User: What surface does this 72-residue minibinder cover on its target, a DUF5666 domain-containing protein from Ferrovibrio?

Target: MALLSGGALFSGGVLAHHGWGSYDSNTVLTLDGTVAEIDPNNPHGELKLKTADKLWIVTLSPPSRMAARGKPLSEIKVGDKVVAVGYPSRSRPDEMRAERVTHNGFTVELR

Starting binder: QANLTRRERRRARRFERFIRRVARRLAGLSDDERERVSLRVQRRQKRIFRRRGYSPELQKAMTAVMQFILFP

Here is the predicted structure of the unmutated complex.
Amino acid sequence: MALLSGGALFSGGVLAHHGWGSYDSNTVLTLDGTVAEIDPNNPHGELKLKTADKLWIVTLSPPSRMAARGKPLSEIKVGDKVVAVGYPSRSRPDEMRAERVTHNGFTVELR
Amino acid sequence: QANLTRRERRRARRFERFIRRVARRLAGLSDDERERVSLRVQRRQKRIFRRRGYSPELQKAMTAVMQFILFP
Repeated sequence: MALLSGGALFSGGVLAHHGWGSYDSNTVLTLDGTVAEIDPNNPHGELKLKTADKLWIVTLSPPSRMAARGKPLSEIKVGDKVVAVGYPSRSRPDEMRAERVTHNGFTVELR
Repeated sequence: QANLTRRERRRARRFERFIRRVARRLAGLSDDERERVSLRVQRRQKRIFRRRGYSPELQKAMTAVMQFILFP
């Protein structure tokens, strides 16, 4: 009888996955925007990047890889301009994972 | 890190070799399965670091190496 009310209660289960397989490598996005938020959470850092059209979630590589490749995540600040090139999430329309990021004229490879 | 003792540097090198062996055993998994397993490995290793009483500097160094290796 009351079978129609419980759907949202079952949203637990499969954790969000940031492995490259969760992103559509057949579609390349180039996002040019302004950093609205930075979350350095390990193992993946995250930017929220305000573009002309919308606010994007940009999944990064580990901060230690960024640092080893010449652009520590700590050098990027809210308000900075960033270009992120990568792939859209297969499941989250406002998320992409960057394979490289350009900040202050320096491009760091994340893959 | 520059702040590690010689003994701590040796321990970090042994830990790196161990993590590289783990990563090789995960190489056959899909990217998403590898991510899930790598997260579990990281949680376990961080608990072990705290239980063993390693210095904050050593824990930071080993965590950075582990993340670099396990999350390509």

Expert: It covers mostly loops and helices. Binder helix 2 lies against the target's H18 to S22 stretch, P43 and H44, while helix 3 and the tail reach target residues including W20, N42, P62, S64, R65 and R97. Every structure and binding outcome here comes from computation, with nothing measured. Each round edits the best design so far, called the parent.

User: Binder L39 rests on target P43, and binder F68 lies against target R65, hydrogen-bonding to it through the backbone. Does L39I+F68E make the binder less effective?

Expert: Yes, it is predicted to be less effective, so the parent stays. No reliable pose emerges, and the effect of branching at 39 cannot be separated from that of losing the ring at 68.

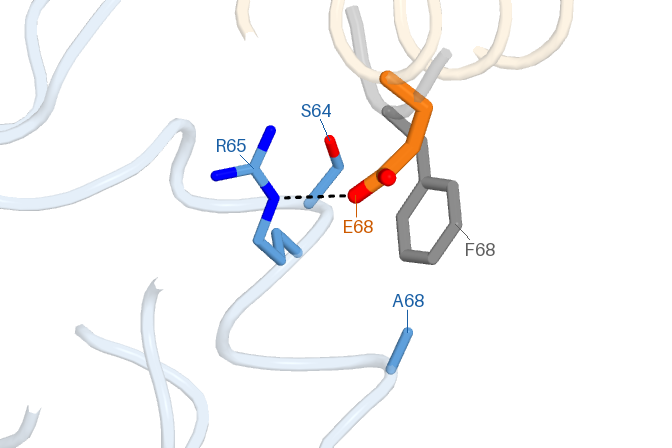
F68E beside target S64, R65 and A68, with the old side chain gray, the new one orange and target residues blue. Each close-up shows one of several predicted models, with close polar atoms joined by dashes; the text counts only contacts that most of the models share.

User: Binder E35 touches target H18, G19 and H44, with a hydrogen bond to H44. Does E35Y improve complementarity?

Expert: No, predicted binding is far worse, and the binder's placement becomes uncertain. A bulky ring probably fits poorly where a carboxylate meets these histidines.

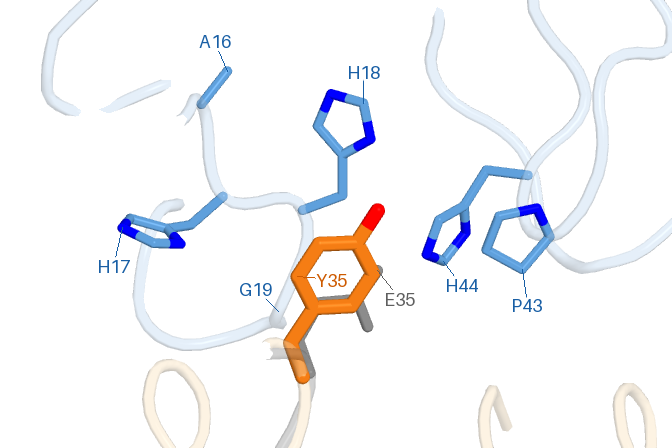
E35Y laid onto the parent's pose, near target A16 to G19, P43 and H44.

User: Binder Q67 hydrogen-bonds to target N42 and touches P43 and P62, while binder F68 leans on target R65. Would you keep Q67E+F68E or drop it?

Expert: Keep it; predicted binding improves, making this the parent. E67 hydrogen-bonds to target N42 and S64, and E68 adds a salt bridge to target R65 while keeping the backbone bond. Charge pairing plausibly helps, though F68E also features in the losing first round, and neither edit is isolated.

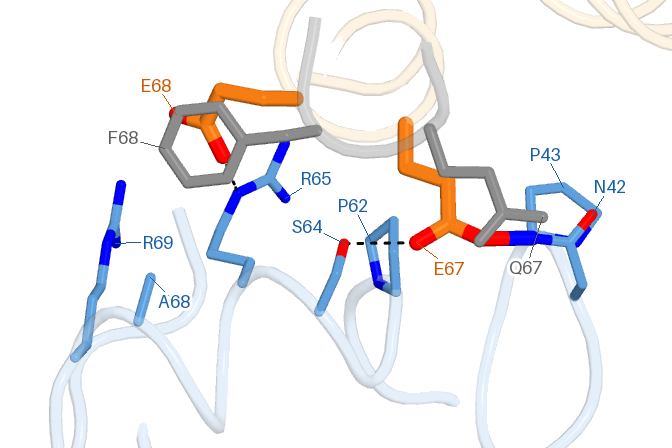
Q67E+F68E with target N42, P62, S64, R65 and R69.

User: Binder L39 touches target P43, and binder Q42 hydrogen-bonds to target N42. Will L39M+Q42Y let the binder engage more strongly?

Expert: No, about as strongly in the prediction, so neither edit is kept. M39 reaches target H17 as well as P43, and Y42 trades the hydrogen bond for contact with P43. Binder E35 loses its packing against target H44, so gains and losses may cancel.

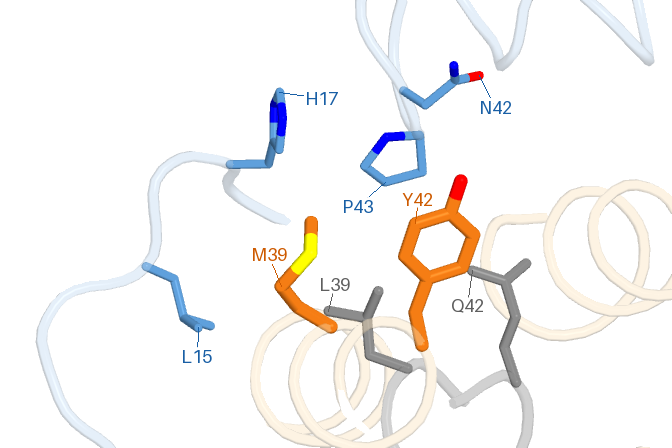
L39M+Q42Y with target L15, H17, N42 and P43.

User: Binder E33 has no stable contact, E35 bonds to target H44, and E67 bonds to target N42 and S64. Should E33Y+E35K+E67Y go into affinity maturation?

Expert: No; it is predicted to undermine binding severely, leaving no trustworthy pose. Removing two hydrogen-bonding carboxylates, one by charge reversal, is a likely cause, but the three edits cannot be disentangled.

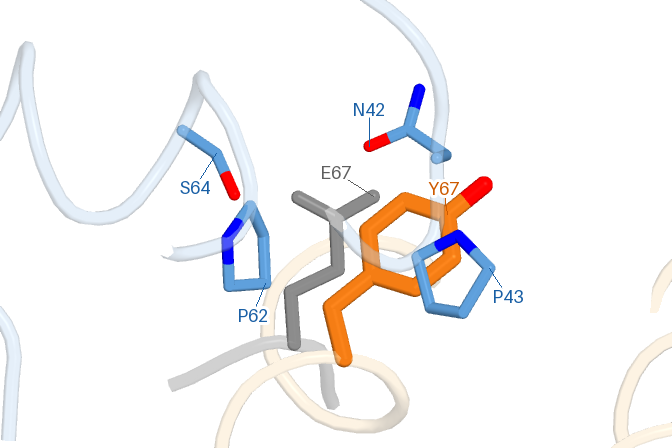
E67Y with target N42, P43, P62 and S64.

User: Binder D31 sits against target G19, W20 and G21, hydrogen-bonding to the G21 backbone. Does D31H do anything to binding at all?

Expert: Yes, it greatly weakens predicted binding. The variant has no dependable pose, but a small carboxylate is well suited to approaching exposed glycine backbone, and the larger histidine probably cannot reproduce that fit.

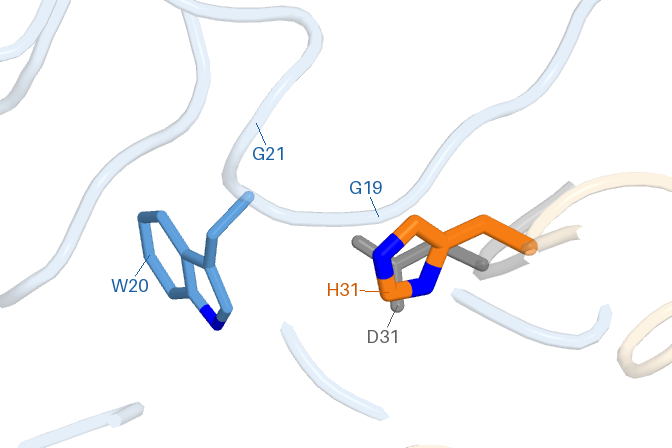
D31H with target G19, W20 and G21.

User: Binder E35 still spans target H18, G19 and H44. Does E35D render the binder less effective?

Expert: Yes, computed binding falls, and the parent stands. D35 only grazes target A16, H17 and H18, and the hydrogen bonds from binder D32 to target G19 and from binder E68's backbone to target R65 disappear. One carbon shorter, aspartate seems unable to reach H44 in this setting.

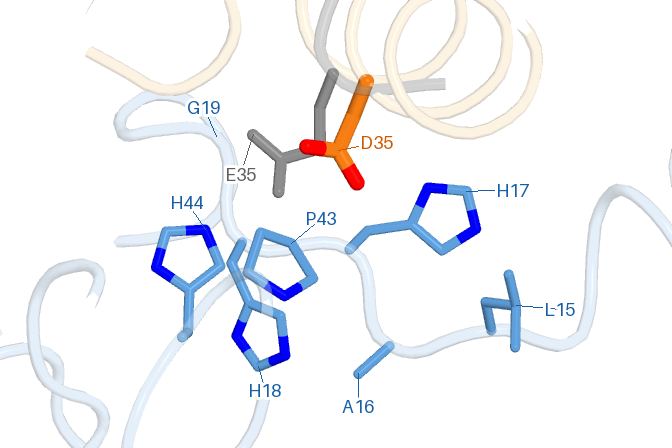
E35D with target L15 to G19, P43 and H44.

User: Binder D32 hydrogen-bonds to target S22 and the G19 backbone, while binder R43 has no lasting contact. Does D32F+R43L improve the fit at the interface?

Expert: No, modelled binding worsens. F32 lies against target L15 and H17, L43 stays unengaged, and binder D31 and E35 each lose some packing. The new hydrophobic contact may not repay the lost polar ones, although R43L could also contribute.

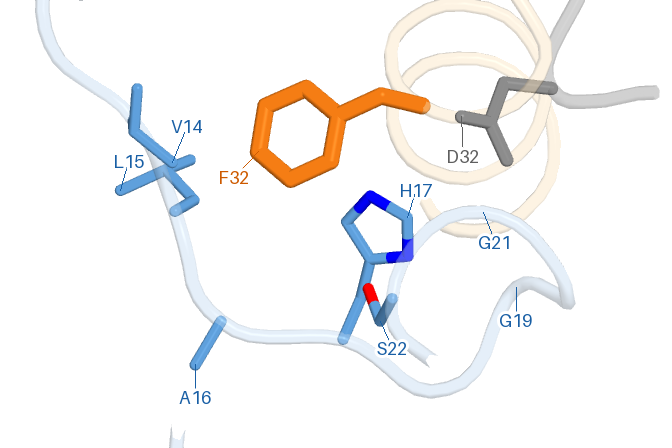
D32F with target L15, H17, G19, G21 and S22.

User: Binder V37 makes no regular contact, L39 meets target P43, and T63 brushes target N42. Is V37A+L39M+T63Q one to keep or drop?

Expert: Keep it; binding is predicted to improve, and it becomes the parent. M39 adds contact with target H17, as does binder E35, while A37 remains out of contact and Q63 only brushes N42. Flexible methionine may help by spanning two target loops, but L39M+Q42Y is neutral, so the credit is uncertain.

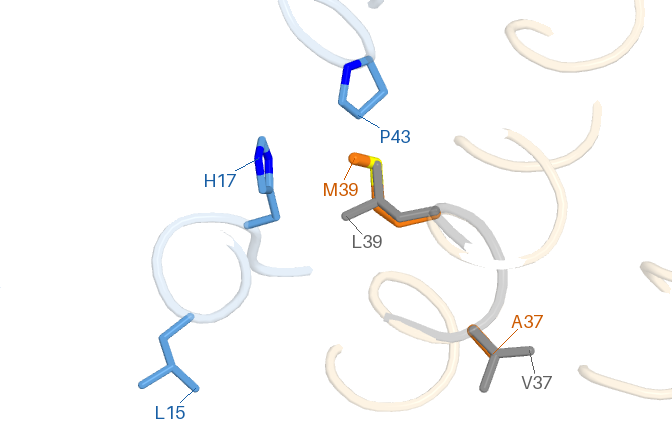
L39M+V37A with target L15, H17 and P43.

User: Binder E35 now touches target H17 and H18 and bonds to H44, and binder Q42 bonds to target N42. Will E35D+Q42Y give stronger engagement?

Expert: Yes, stronger by prediction, and both edits carry forward. D35 hydrogen-bonds to the target's H18 backbone and touches G19, while Y42 lies against target N42 and P43. Binder D32 and E67 lose their bonds to target G19 and N42, respectively. Since E35D alone hurts an earlier parent, context matters: Y42 or the previous round's edits may position the shorter acid to find a new partner.

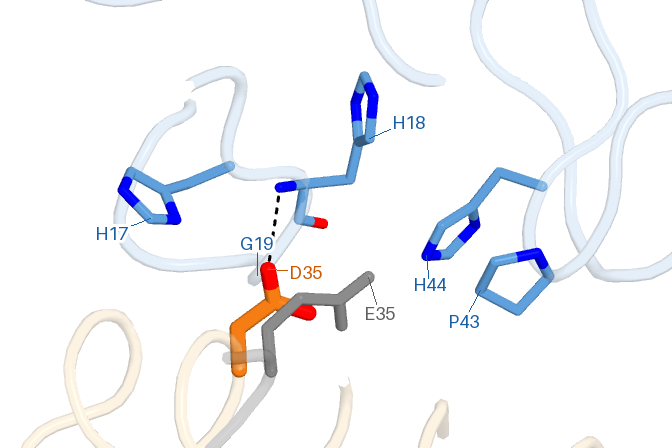
E35D with target H17, H18, G19, P43 and H44.

User: Binder Q63 only skims target N42. Does Q63N belong in affinity maturation?

Expert: Yes; it is expected to boost binding, and it joins the parent. N63 has no consistent target contact, but the pose shifts: binder D31 regains target G19, and binder D32 loses its bond to target S22. These contacts do not clearly explain the gain.

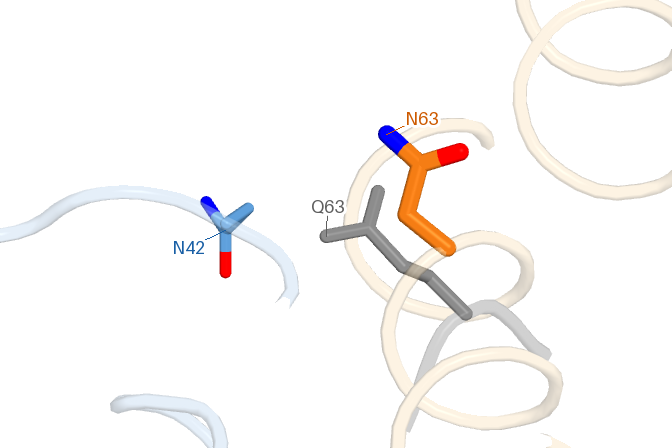
Q63N with target N42.

User: Binder D35 bonds to the target's H18 backbone, and binder M39 rests on target P43. Does D35L+M39L affect binding at all?

Expert: Yes, it sharply weakens computed binding. L35 touches target H17 and H18, and L39 still meets P43, but binder Y42 loses contact with that proline. Leucine's side chain cannot replace the aspartate's hydrogen bond, a plausible cause, though M39L may share the blame.

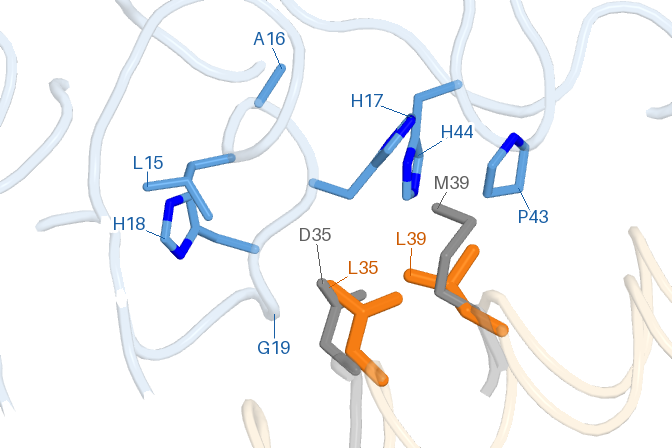
D35L+M39L with target L15 to G19, P43 and H44.

User: Binder E68 now forms salt bridges with target R65 and R69, plus a backbone bond to R65. Does E68G leave the binder less effective?

Expert: Yes, far less effective in the prediction, with no settled pose. Glycine removes the charge that pairs with both arginines and may also loosen helix 3.

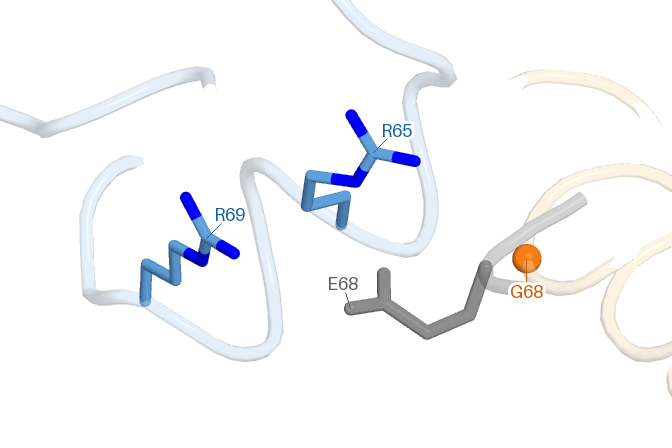
E68G with target R65 and R69.

User: Neither A12 nor K46 of the binder holds a steady contact with the target. Does A12V+K46R improve complementarity?

Expert: No, predicted binding is about the same, so the parent is retained. V12 remains uninvolved and R46 just grazes target N42, probably too little to matter.

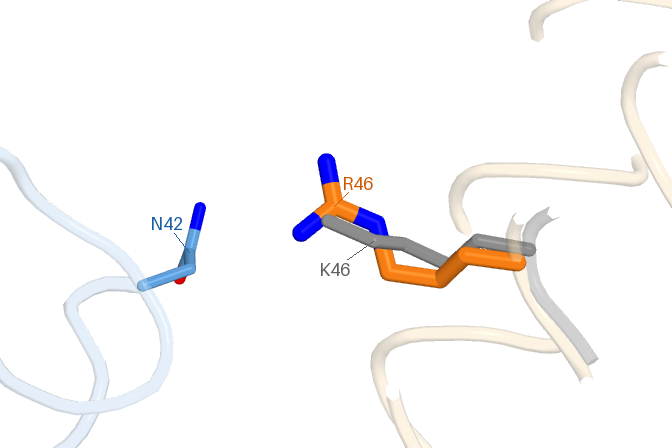
K46R with target N42.

User: Binder R43 has no stable partner on the target, while binder P72 bonds through its backbone to target W20 and R97. Would you keep R43Y+P72L?

Expert: Drop it; predicted binding suffers badly. L72 keeps both bonds and Y43 gains one to the target's N42 backbone, yet the pose shifts. Binder D31 loses target G19, and binder E68 loses its backbone bond to target R65. Proline's rigidity may steady the tail, or tyrosine may displace the binder.

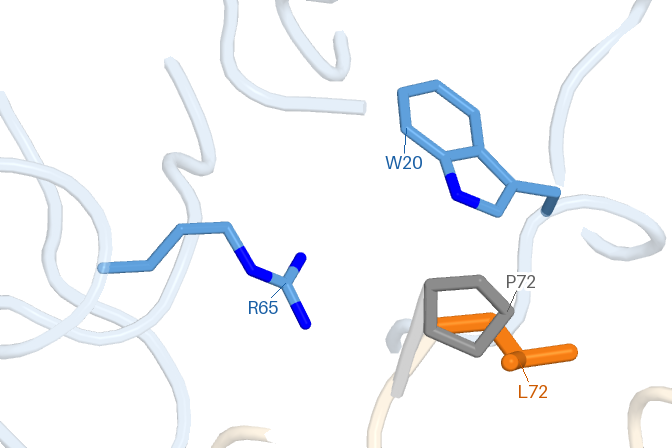
P72L with target W20 and R65.

User: Binder D35 holds the target's H18 backbone, and binder M39 and Y42 both touch target P43. Will D35L+M39Y+Y42F make the binder engage more strongly?

Expert: No, it is modelled to engage much less strongly, and no convincing pose remains. Both variants containing D35L fare very poorly, which suggests the acid matters, though crowding by Y39 or loss of the hydroxyl at 42 could contribute.

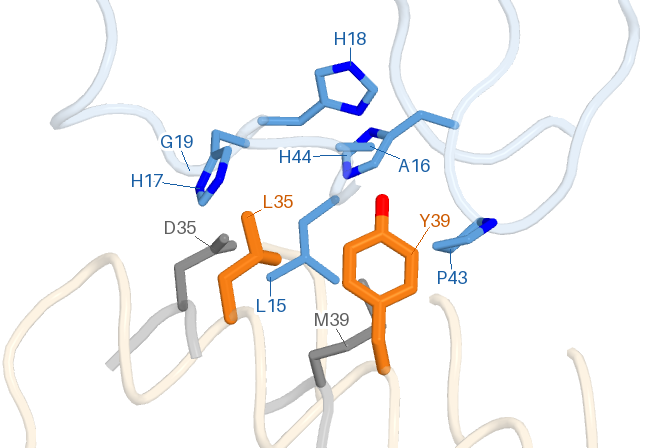
M39Y+D35L with target L15 to G19, P43 and H44.

User: Which design is best overall?

Expert: The parent produced by Q63N, which is predicted to bind far better than the starting design. Relative to that start, it carries E35D+V37A+L39M+Q42Y+T63N+Q67E+F68E, and its modelled interface is confident.

Final binder: QANLTRRERRRARRFERFIRRVARRLAGLSDDERDRASMRVYRRQKRIFRRRGYSPELQKAMNAVMEEILFP

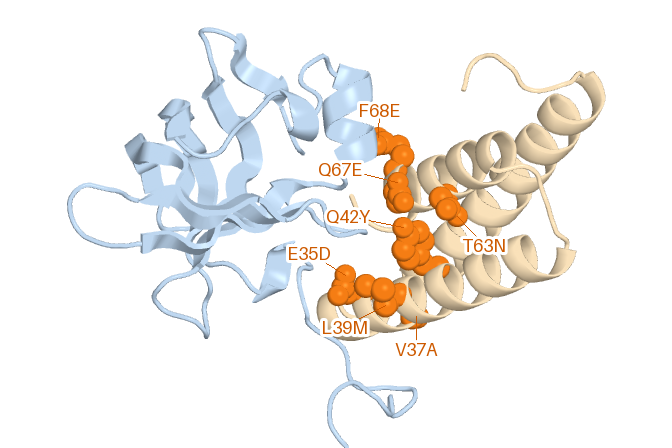
The whole final complex, with the target pale blue, the binder pale orange and side chains that differ from the start as orange spheres.

User: What does this target want from a binder?

Expert: The predictions favor acids on either side of a hydrophobic patch. On one side, binder D31 and D35 hydrogen-bond to the target backbone at G21 and H18, with the preferred acid length at 35 depending on the surrounding edits. On the other, binder E67 bonds to target S64 and rests on P62, while binder E68 pairs with target R65 and R69.

Between them, binder M39, Y42 and F71 offer nonpolar or aromatic surface to target P43. Binder R36 lies against target H17, and the backbone of binder P72 holds target W20 and R97, though positions 36 and 71 are untested.

The predictions disfavor histidine at binder position 31, tyrosine at 35 and glycine at 68. Combinations that put leucine or lysine at 35 also lose, as do those replacing R43 together with D32 or P72. Above all, they favor preserving the polar contacts at 31, 35 and 68, since added packing alone is no guarantee of a gain.